Nanobody variants against a plant cytochrome b5 heme-binding domain-containing protein

The target is a cytochrome b5 heme-binding domain-containing protein from land plants (Embryophyta).

Target sequence, possibly one domain of the protein: MASIGDISAAQLSRYNGTNDALPILVAIRGKIYDVTSGKSFYGPGGSYAMFSGKDASRALAKMSTKQEDVVADLDGLTDKEIGVLDDWDRKFAAKYPVVGRVTDS

Starting nanobody, numbered sequentially like the target: EVQLVESGGGLVQPGGSLTLSCAASGSTGIFDVMAWYRQAPGKKRELVAGITSRGKEVYMDSVKGRFTISRDNAKNSVYLQMNSLRAEDTAVYYCAADKDAPAFVDYWGQGTLVTVSS

This is the structural model for those sequences.
């Protein structure tokens, strides 16, 4: 596992599990997690494949798999929903390495 | 083996109330996230409400103000208080839980039917 550094959202999108030579990455609050060890969830056909290569912050706050929620924007969310996001971020940090940050979030 | 068992479903008139309960067994600890989902005929299963072990709650928009999720970590149980029920709340309601994996749902219950009809 190596740091990927700071990359744009456009660059992040290529790490969506469709290329076996690349890791699978998910961004949360600007942090990029390497979720390759969770390929059963985040790889093609997985229950959370829509998060791969994207910022999943809003989706996690809402516990949503709707495509329109797979964005970094947290505008309009309540303190409770932000708390849900922070608890998911804690779970990701406990299981997956942070390998970079998104530059345009 | 983790098992989630729902109870409390039934037939209720519009404007009425129900409390759903879900008891979990077979876990070596508390679940990080517990939730209620529902599925109406011909529709996709959708989140109704979720609650983390730290008590942070999320609700789908159509139930905000009417439904309240709560949990009892000592009993490994989650509850859904449903007030001001409407016909569109008719669905099978599923208990869901996530243990250690950062996935929304590791385990599903069998479901309990809620019918809101006059």
């Amino acid at each position: 596992m190596a740091s990927i550094g700071d990359i744009s959202a456009a660059q992040l999108s290529r790490y969506n599990g469709t290329n076996d030579a690349l890791p699978i990455l998910v961004a949360i609050r600007g942090k990029i997690y390497d979720v390759t060890s969770g390929k059963s969830f985040y790889g093609p056909g997985g229950s959370y494949a829509m998060f791969s290569g994207k910022d999943a912050s809003r989706a996690l706050a809402k516990m949503s798999t709707k495509q329109e929620d797979v964005v970094a924007d947290l505008d309009g969310l309540t303190d409770k929903e932000i708390g849900v996001l922070d608890d998911w971020d804690r779970k990701f940090a406990a299981k997956y390495p942070v390998v970079g940050r998104v530059t345009d979030s | 083996e983790v098992q989630l068992v729902e109870s409390g479903g039934g037939l209720v008139q519009p404007g009425g109330s129900l409390t759903l309960s879900c008891a979990a067994s077979g876990s070596t600890g508390i679940f990080d996230v517990m939730a209620w989902y529902r599925q109406a005929p011909g529709k996709k299963r959708e989140l109704v409400a979720g609650i983390t072990s730290r008590g942070k709650e999320v609700y789908m928009d159509s139930v905000k103000g009417r439904f309240t999720i709560s949990r009892d970590n000592a009993k490994n149980s989650v509850y859904l208080q449903m007030n001001s029920l409407r016909a569109e709340d008719t669905a099978v309601y599923y208990c869901a839980a996530d243990k250690d994996a950062p996935a929304f749902v590791d385990y599903w219950g069998q479901g309990t039917l809620v019918t809101v009809s006059s």

All structures and binding effects described here come from computation, and none has been measured.

1. Problem: What follows from changing the binder's Val58 to Glu and Lys99 to Tyr? Val58, in CDR2, rests against target Lys62, Met63 and Val84, while Lys99, in CDR3, makes a backbone hydrogen bond to target Lys91. Solution: The variant is expected to be a much weaker binder than the start, which remains the incumbent, or best design so far. No reliable binding arrangement emerges. A charge beside nonpolar side chains may be costly, but this step cannot separate the two replacements.

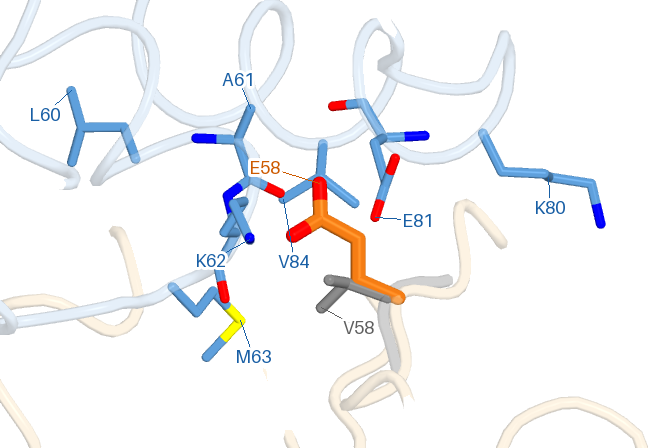
Val58 to Glu, overlaid on the earlier pose near target Lys62, Met63 and Glu81, with the old side chain gray, the new one orange and target residues blue. In every panel, a dashed line is a polar contact in that particular model; a bond that most other predictions lack is treated as absent in the text.

2. Problem: How does the binder fare with Lys99 to Glu and Phe104 to Asp, both in CDR3? Lys99 has its backbone bond to target Lys91. Phe104 makes one to target Tyr48 and nestles among Tyr48, Phe51, Leu60, Met63, Ser64, Thr65 and Trp88. Solution: It comes out far behind in the prediction and cannot be placed with confidence. Putting a carboxylate into that largely hydrophobic pocket is a likely cause, though the charge reversal at 99 may contribute.

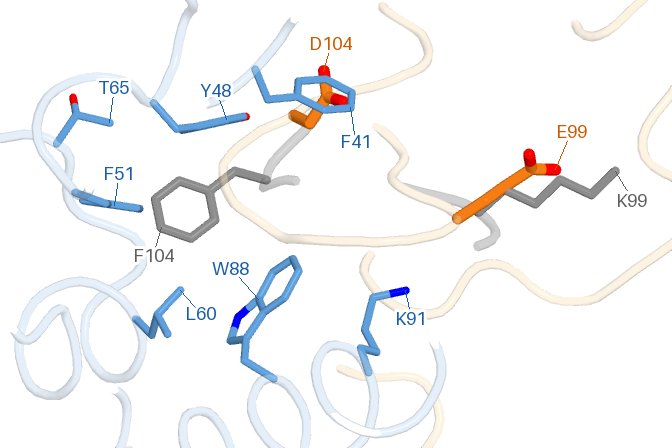
Phe104 to Asp and Lys99 to Glu, overlaid on the earlier pose near target Tyr48, Trp88 and Lys91.

3. Problem: What does Arg54 to Gly do in CDR2? The arginine lies against target Asp87 and Arg90, forming a salt bridge with the first while facing a like charge in the second. Solution: A weaker binder is expected. Gly54 holds no lasting contact, and binder Thr52 loses target Val84 and Asp87. Binder Lys56 gains a salt bridge to Asp87 and binder Val58 reaches target Glu81, but these gains apparently do not cover the losses.

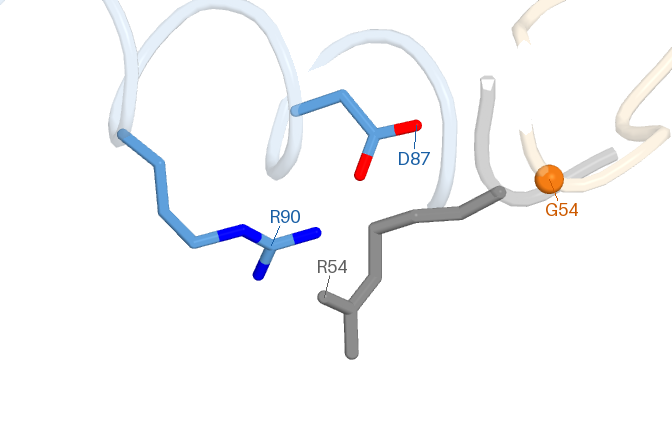
Arg54 to Gly, beside target Asp87 and Arg90.

4. Problem: What happens with Ala101 to Gln and Phe104 to Met? In CDR3, Ala101 touches target Phe41, and Phe104 fills the pocket around target Tyr48 and Trp88. Solution: The pair comes out behind in the prediction. Gln101 keeps Phe41 and adds hydrogen bonds to target Lys91 and Lys95. Met104 keeps the pocket contacts except target Thr65, and binder Val58 loses target Val84. Flexible methionine may fit less snugly than a ring, although neither replacement is tested alone.

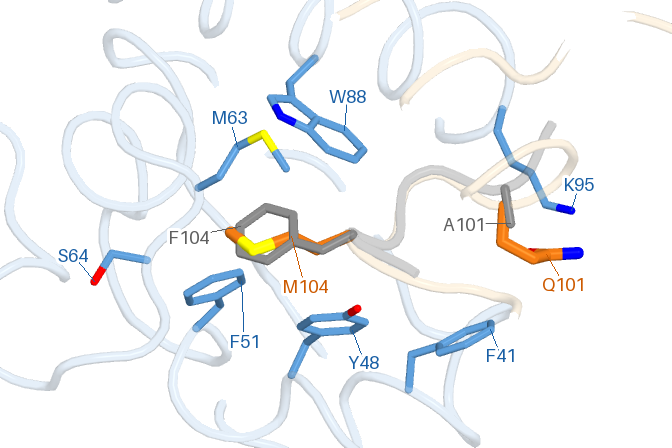
Phe104 to Met and Ala101 to Gln, with target Phe41, Tyr48, Trp88 and Lys95.

5. Problem: How do Val58 to Leu and Phe104 to Thr compare with the incumbent? The valine meets target Lys62, Met63 and Val84, and the phenylalanine occupies the pocket. Solution: This is expected to be a far weaker binder, with no trustworthy pose. Threonine is probably too small and polar for the pocket, and the effect of leucine remains unknown.

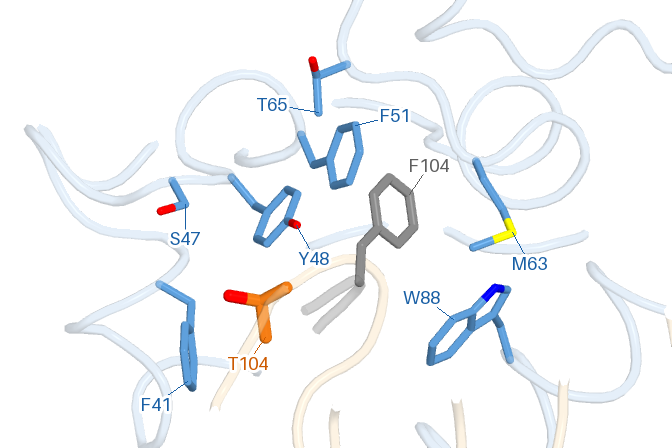
Phe104 to Thr, among target Tyr48, Phe51, Met63 and Trp88.

6. Problem: What comes of Val105 to Phe in CDR3, where the valine offers only a backbone hydrogen bond to target Tyr48? Solution: The variant falls behind in the prediction. Phe105 keeps that bond and reaches target Trp88, while binder Tyr37, Lys56 and Val58 gain contacts with target Met63, Asp87 and Glu81, respectively. However, binder Thr52 loses its hold on target Val84 and Asp87, suggesting that the bulky ring shifts the fit of CDR2.

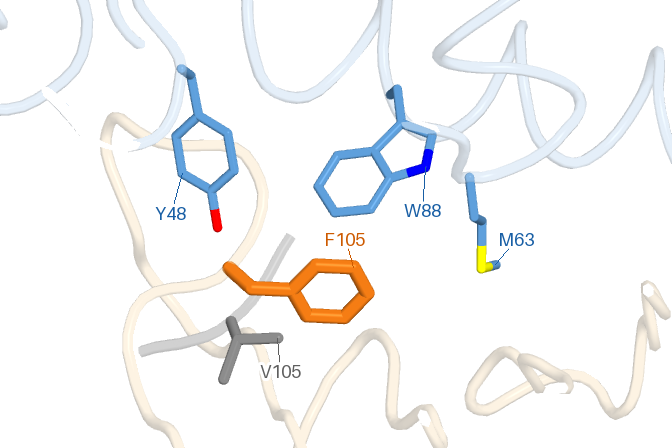
Val105 to Phe, near target Tyr48, Met63 and Trp88.

7. Problem: What is the effect of Val58 to Tyr with Asp98 to Phe? Val58 sits on target Lys62, Met63 and Val84. Asp98, in CDR3, touches target Trp88 and forms a salt bridge with target Lys91. Solution: Much weaker binding is predicted, and the arrangement of the complex is uncertain. Either ring could crowd the interface, and phenylalanine cannot offer the lysine a hydrogen bond from its side chain.

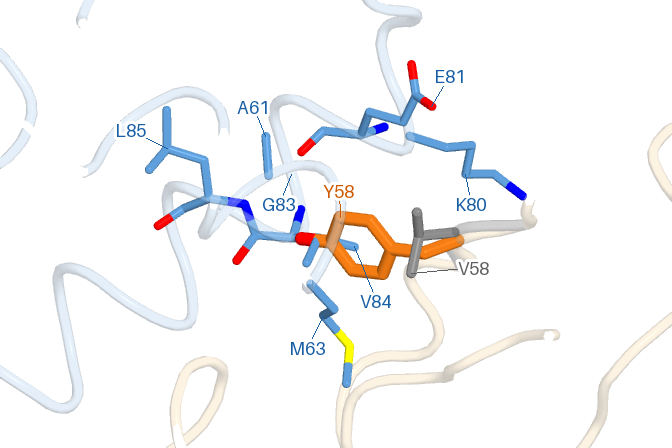
Val58 to Tyr, overlaid on the earlier pose near target Met63, Glu81 and Val84.

8. Problem: How does CDR3 respond to Ala101 to Asp and Ala103 to Trp? Both alanines touch target Phe41, and Ala103 also meets target Tyr48. Solution: The design comes out far behind in the prediction, leaving no dependable contacts to read. The cause could be a charge against an aromatic surface, too much bulk next to binder Phe104, or both.

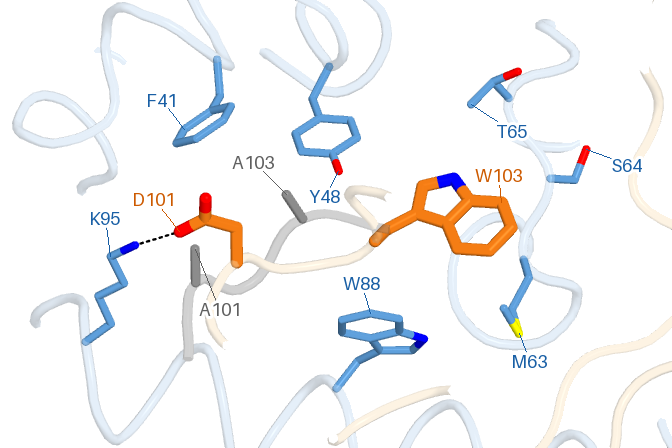
Ala103 to Trp and Ala101 to Asp, with target Phe41, Tyr48 and Lys95.

9. Problem: What does Phe104 to Val do on its own? The ring contacts a pocket that includes target Tyr48, Phe51, Leu60, Met63 and Trp88. Solution: A much weaker binder is expected, so the start is still the incumbent. The model finds no convincing placement. Since valine is also hydrophobic, the pocket appears to need size and reach as well as a nonpolar surface.

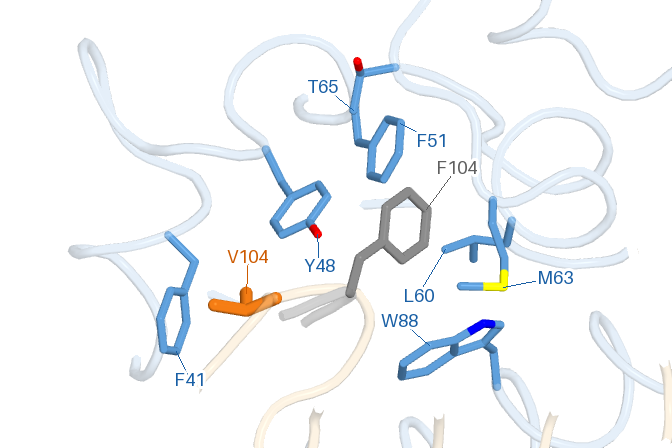
Phe104 to Val, among target Tyr48, Phe51, Leu60 and Trp88.

10. Problem: What follows from Val58 to Thr, where the valine rests on target Lys62, Met63 and Val84? Solution: The variant comes out ahead in the prediction and becomes the incumbent. Thr58 keeps Lys62 and Met63, and now touches and hydrogen bonds to target Glu81. Threonine has nearly the shape of valine, so it probably supplies a hydroxyl to the acid without upsetting the fit.

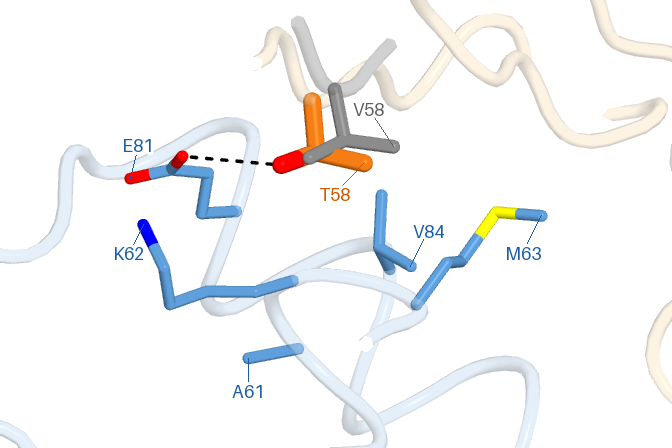
Val58 to Thr, beside target Lys62, Met63 and Glu81.

11. Problem: How does Asp98 to Asn fare, given that the aspartate leans on target Trp88 and pairs its charge with target Lys91? Solution: It is expected to be a stronger binder, and Asn98 joins Thr58 in the incumbent. The amide keeps Trp88 and hydrogen bonds to Lys91. Binder Asp32 loses its packing against that lysine but retains its salt bridge, so a second acid may be unnecessary, and a neutral group is generally cheaper to bury.

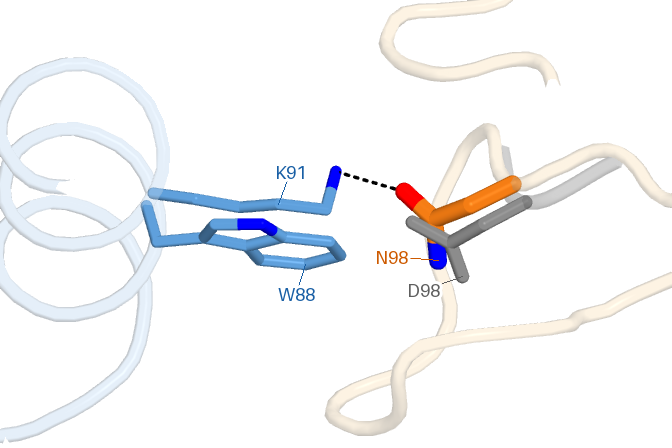
Asp98 to Asn, with target Trp88 and Lys91.

12. Problem: What happens with Val105 to Glu, when the incumbent's valine only grazes target Tyr48? Solution: The prediction puts it far behind, without a credible pose. So light a contact does not explain the size of the drop. The charge may be poorly accommodated here, or valine may help shape the loop carrying binder Phe104.

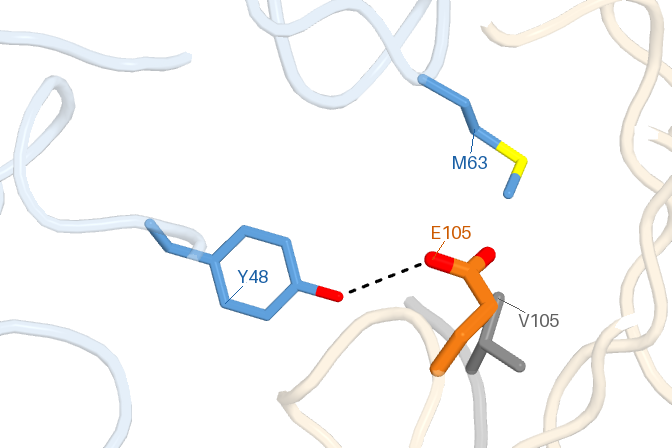
Val105 to Glu, near target Tyr48 and Met63.

13. Problem: What does Thr58 to Glu do? In this incumbent, the threonine touches target Lys62, Met63, Glu81 and Val84, and hydrogen bonds to Glu81 and the backbone of target Ala61. Solution: A far weaker binder is expected, and its position is unresolved. Glutamate probably sets one negative charge against another at Glu81 while removing a hydrogen bond donor. This also suggests that Glu58 could have been enough to cause the result in step 1.

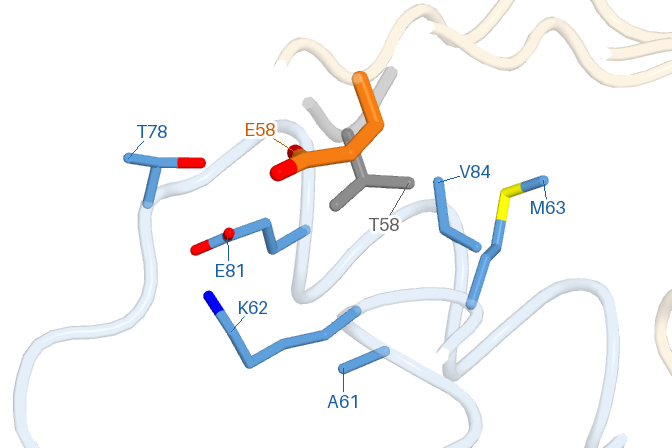
Thr58 to Glu, with target Ala61, Lys62, Met63 and Glu81.

14. Problem: How does Lys56 to Val affect CDR2, where the lysine lies along target Gly83 and Val84? Solution: It comes out behind in the prediction. Val56 contacts target Lys80, Glu81 and Val84. Binder Thr52 loses its hydrogen bond to target Asp87, which now lies near the like charge of binder Asp32. Binder Val33 and Leu47 lose target Trp88 and Met63, respectively. Despite some new packing, the binder seems to settle less favorably.

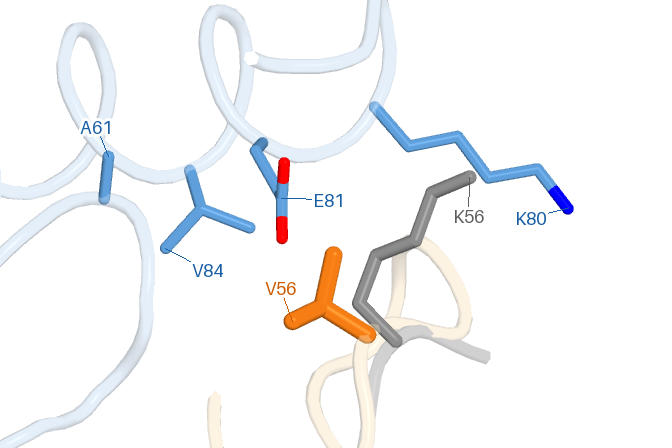
Lys56 to Val, with the old binder overlaid on the new pose near target Lys80, Glu81 and Val84.

15. Problem: What results from Lys56 to Asn with Ala103 to Pro? The lysine touches target Gly83 and Val84, and the alanine target Phe41 and Tyr48. Solution: A stronger binder is expected, and both replacements enter the incumbent. Asn56 keeps the lysine's contacts and hydrogen bonds to target Asp87, while Pro103 only brushes target Tyr42, Tyr48 and Trp88. Binder Asp32 and Arg54 gain packing, but binder Glu57 loses its salt bridge to target Lys80, and binder Pro102 its backbone bond to Tyr42. The gain could reflect the new hydrogen bond, a stiffer CDR3, or both.

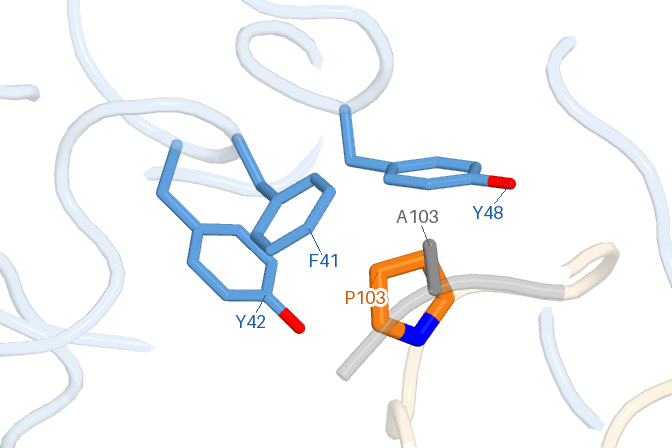
Ala103 to Pro, near target Phe41, Tyr42 and Tyr48.

16. Problem: What does Gly55 to Met do in CDR2, where the glycine makes a backbone hydrogen bond to target Lys80? Solution: It comes out about level in the prediction, and the incumbent keeps glycine. The bond persists and methionine adds no contact, presumably because it points away from the target.

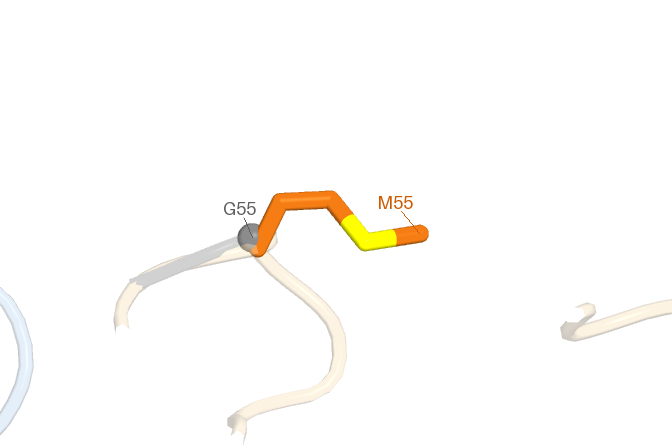
Gly55 to Met, with no target residue near enough to draw.

17. Problem: What is the effect of Arg54 to Gln? The arginine forms a salt bridge with target Asp87 and touches both it and the like-charged target Arg90. Solution: Predicted binding is about the same, so arginine stays. Gln54 still rests on Asp87, and losing the attraction may be offset by losing the repulsion. Together with step 3, this suggests that having a side chain here matters more than its charge.

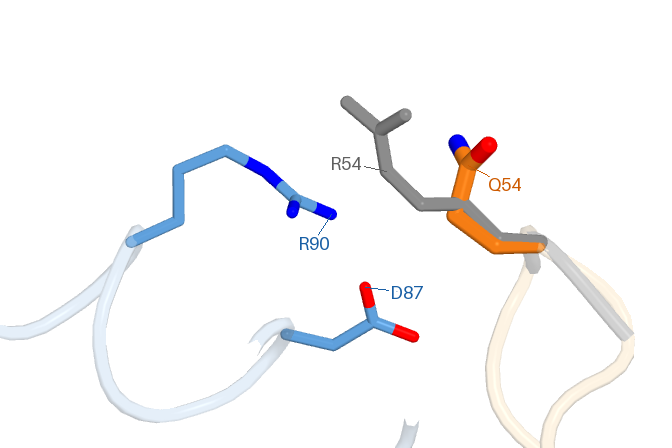
Arg54 to Gln, beside target Asp87 and Arg90.

18. Problem: How does Thr58 to Tyr fare, where the threonine touches target Lys62, Met63 and Glu81 and hydrogen bonds to that glutamate? Solution: It is expected to be a weaker binder, and the incumbent stands. Tyr58 still meets Lys62 and Glu81 but loses Met63 and the hydrogen bond. Its ring probably carries the hydroxyl too far out.

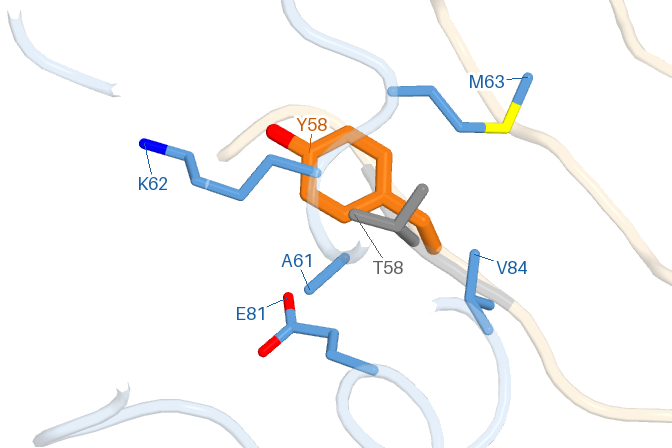
Thr58 to Tyr, with target Lys62, Met63 and Glu81.

The best design overall is the incumbent from step 15, which comes out far ahead of the start in the prediction and has a confidently modelled interface. It carries Lys56 to Asn, Val58 to Thr, Asp98 to Asn and Ala103 to Pro.

Final sequence: EVQLVESGGGLVQPGGSLTLSCAASGSTGIFDVMAWYRQAPGKKRELVAGITSRGNETYMDSVKGRFTISRDNAKNSVYLQMNSLRAEDTAVYYCAANKDAPPFVDYWGQGTLVTVSS

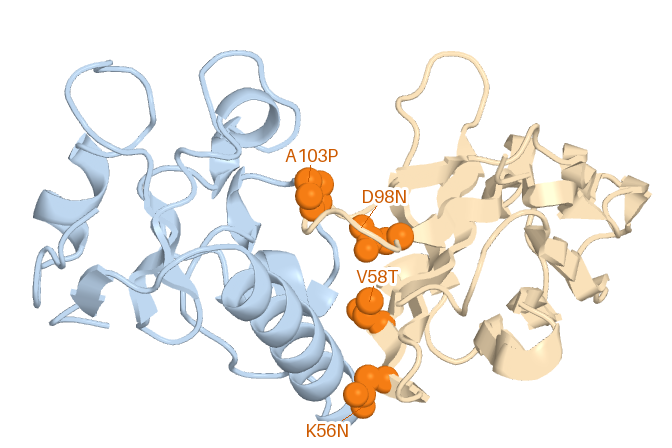
The whole final complex, with the target pale blue, the binder pale orange and the side chains that differ from the start as orange spheres.

For this target, the predictions favor a large hydrophobic anchor at binder position 104, with phenylalanine in the pocket lined by target Tyr48, Phe51, Leu60, Met63 and Trp88. Along the target helix bearing Glu81, Asp87 and Lys91, they favor compact, neutral hydrogen bonding partners: binder Thr58, Asn98 and the retained Thr52. Binder Asn56 and Pro103 are supported only as a pair. Position 54 accepts arginine or glutamine, and 55 glycine or methionine. The predictions disfavor a small residue at 104, glutamate or tyrosine at 58, glycine at 54, valine at 56, and phenylalanine or glutamate in place of Val105. They also caution against gaining contacts at the expense of the hydrogen bond between binder Thr52 and target Asp87.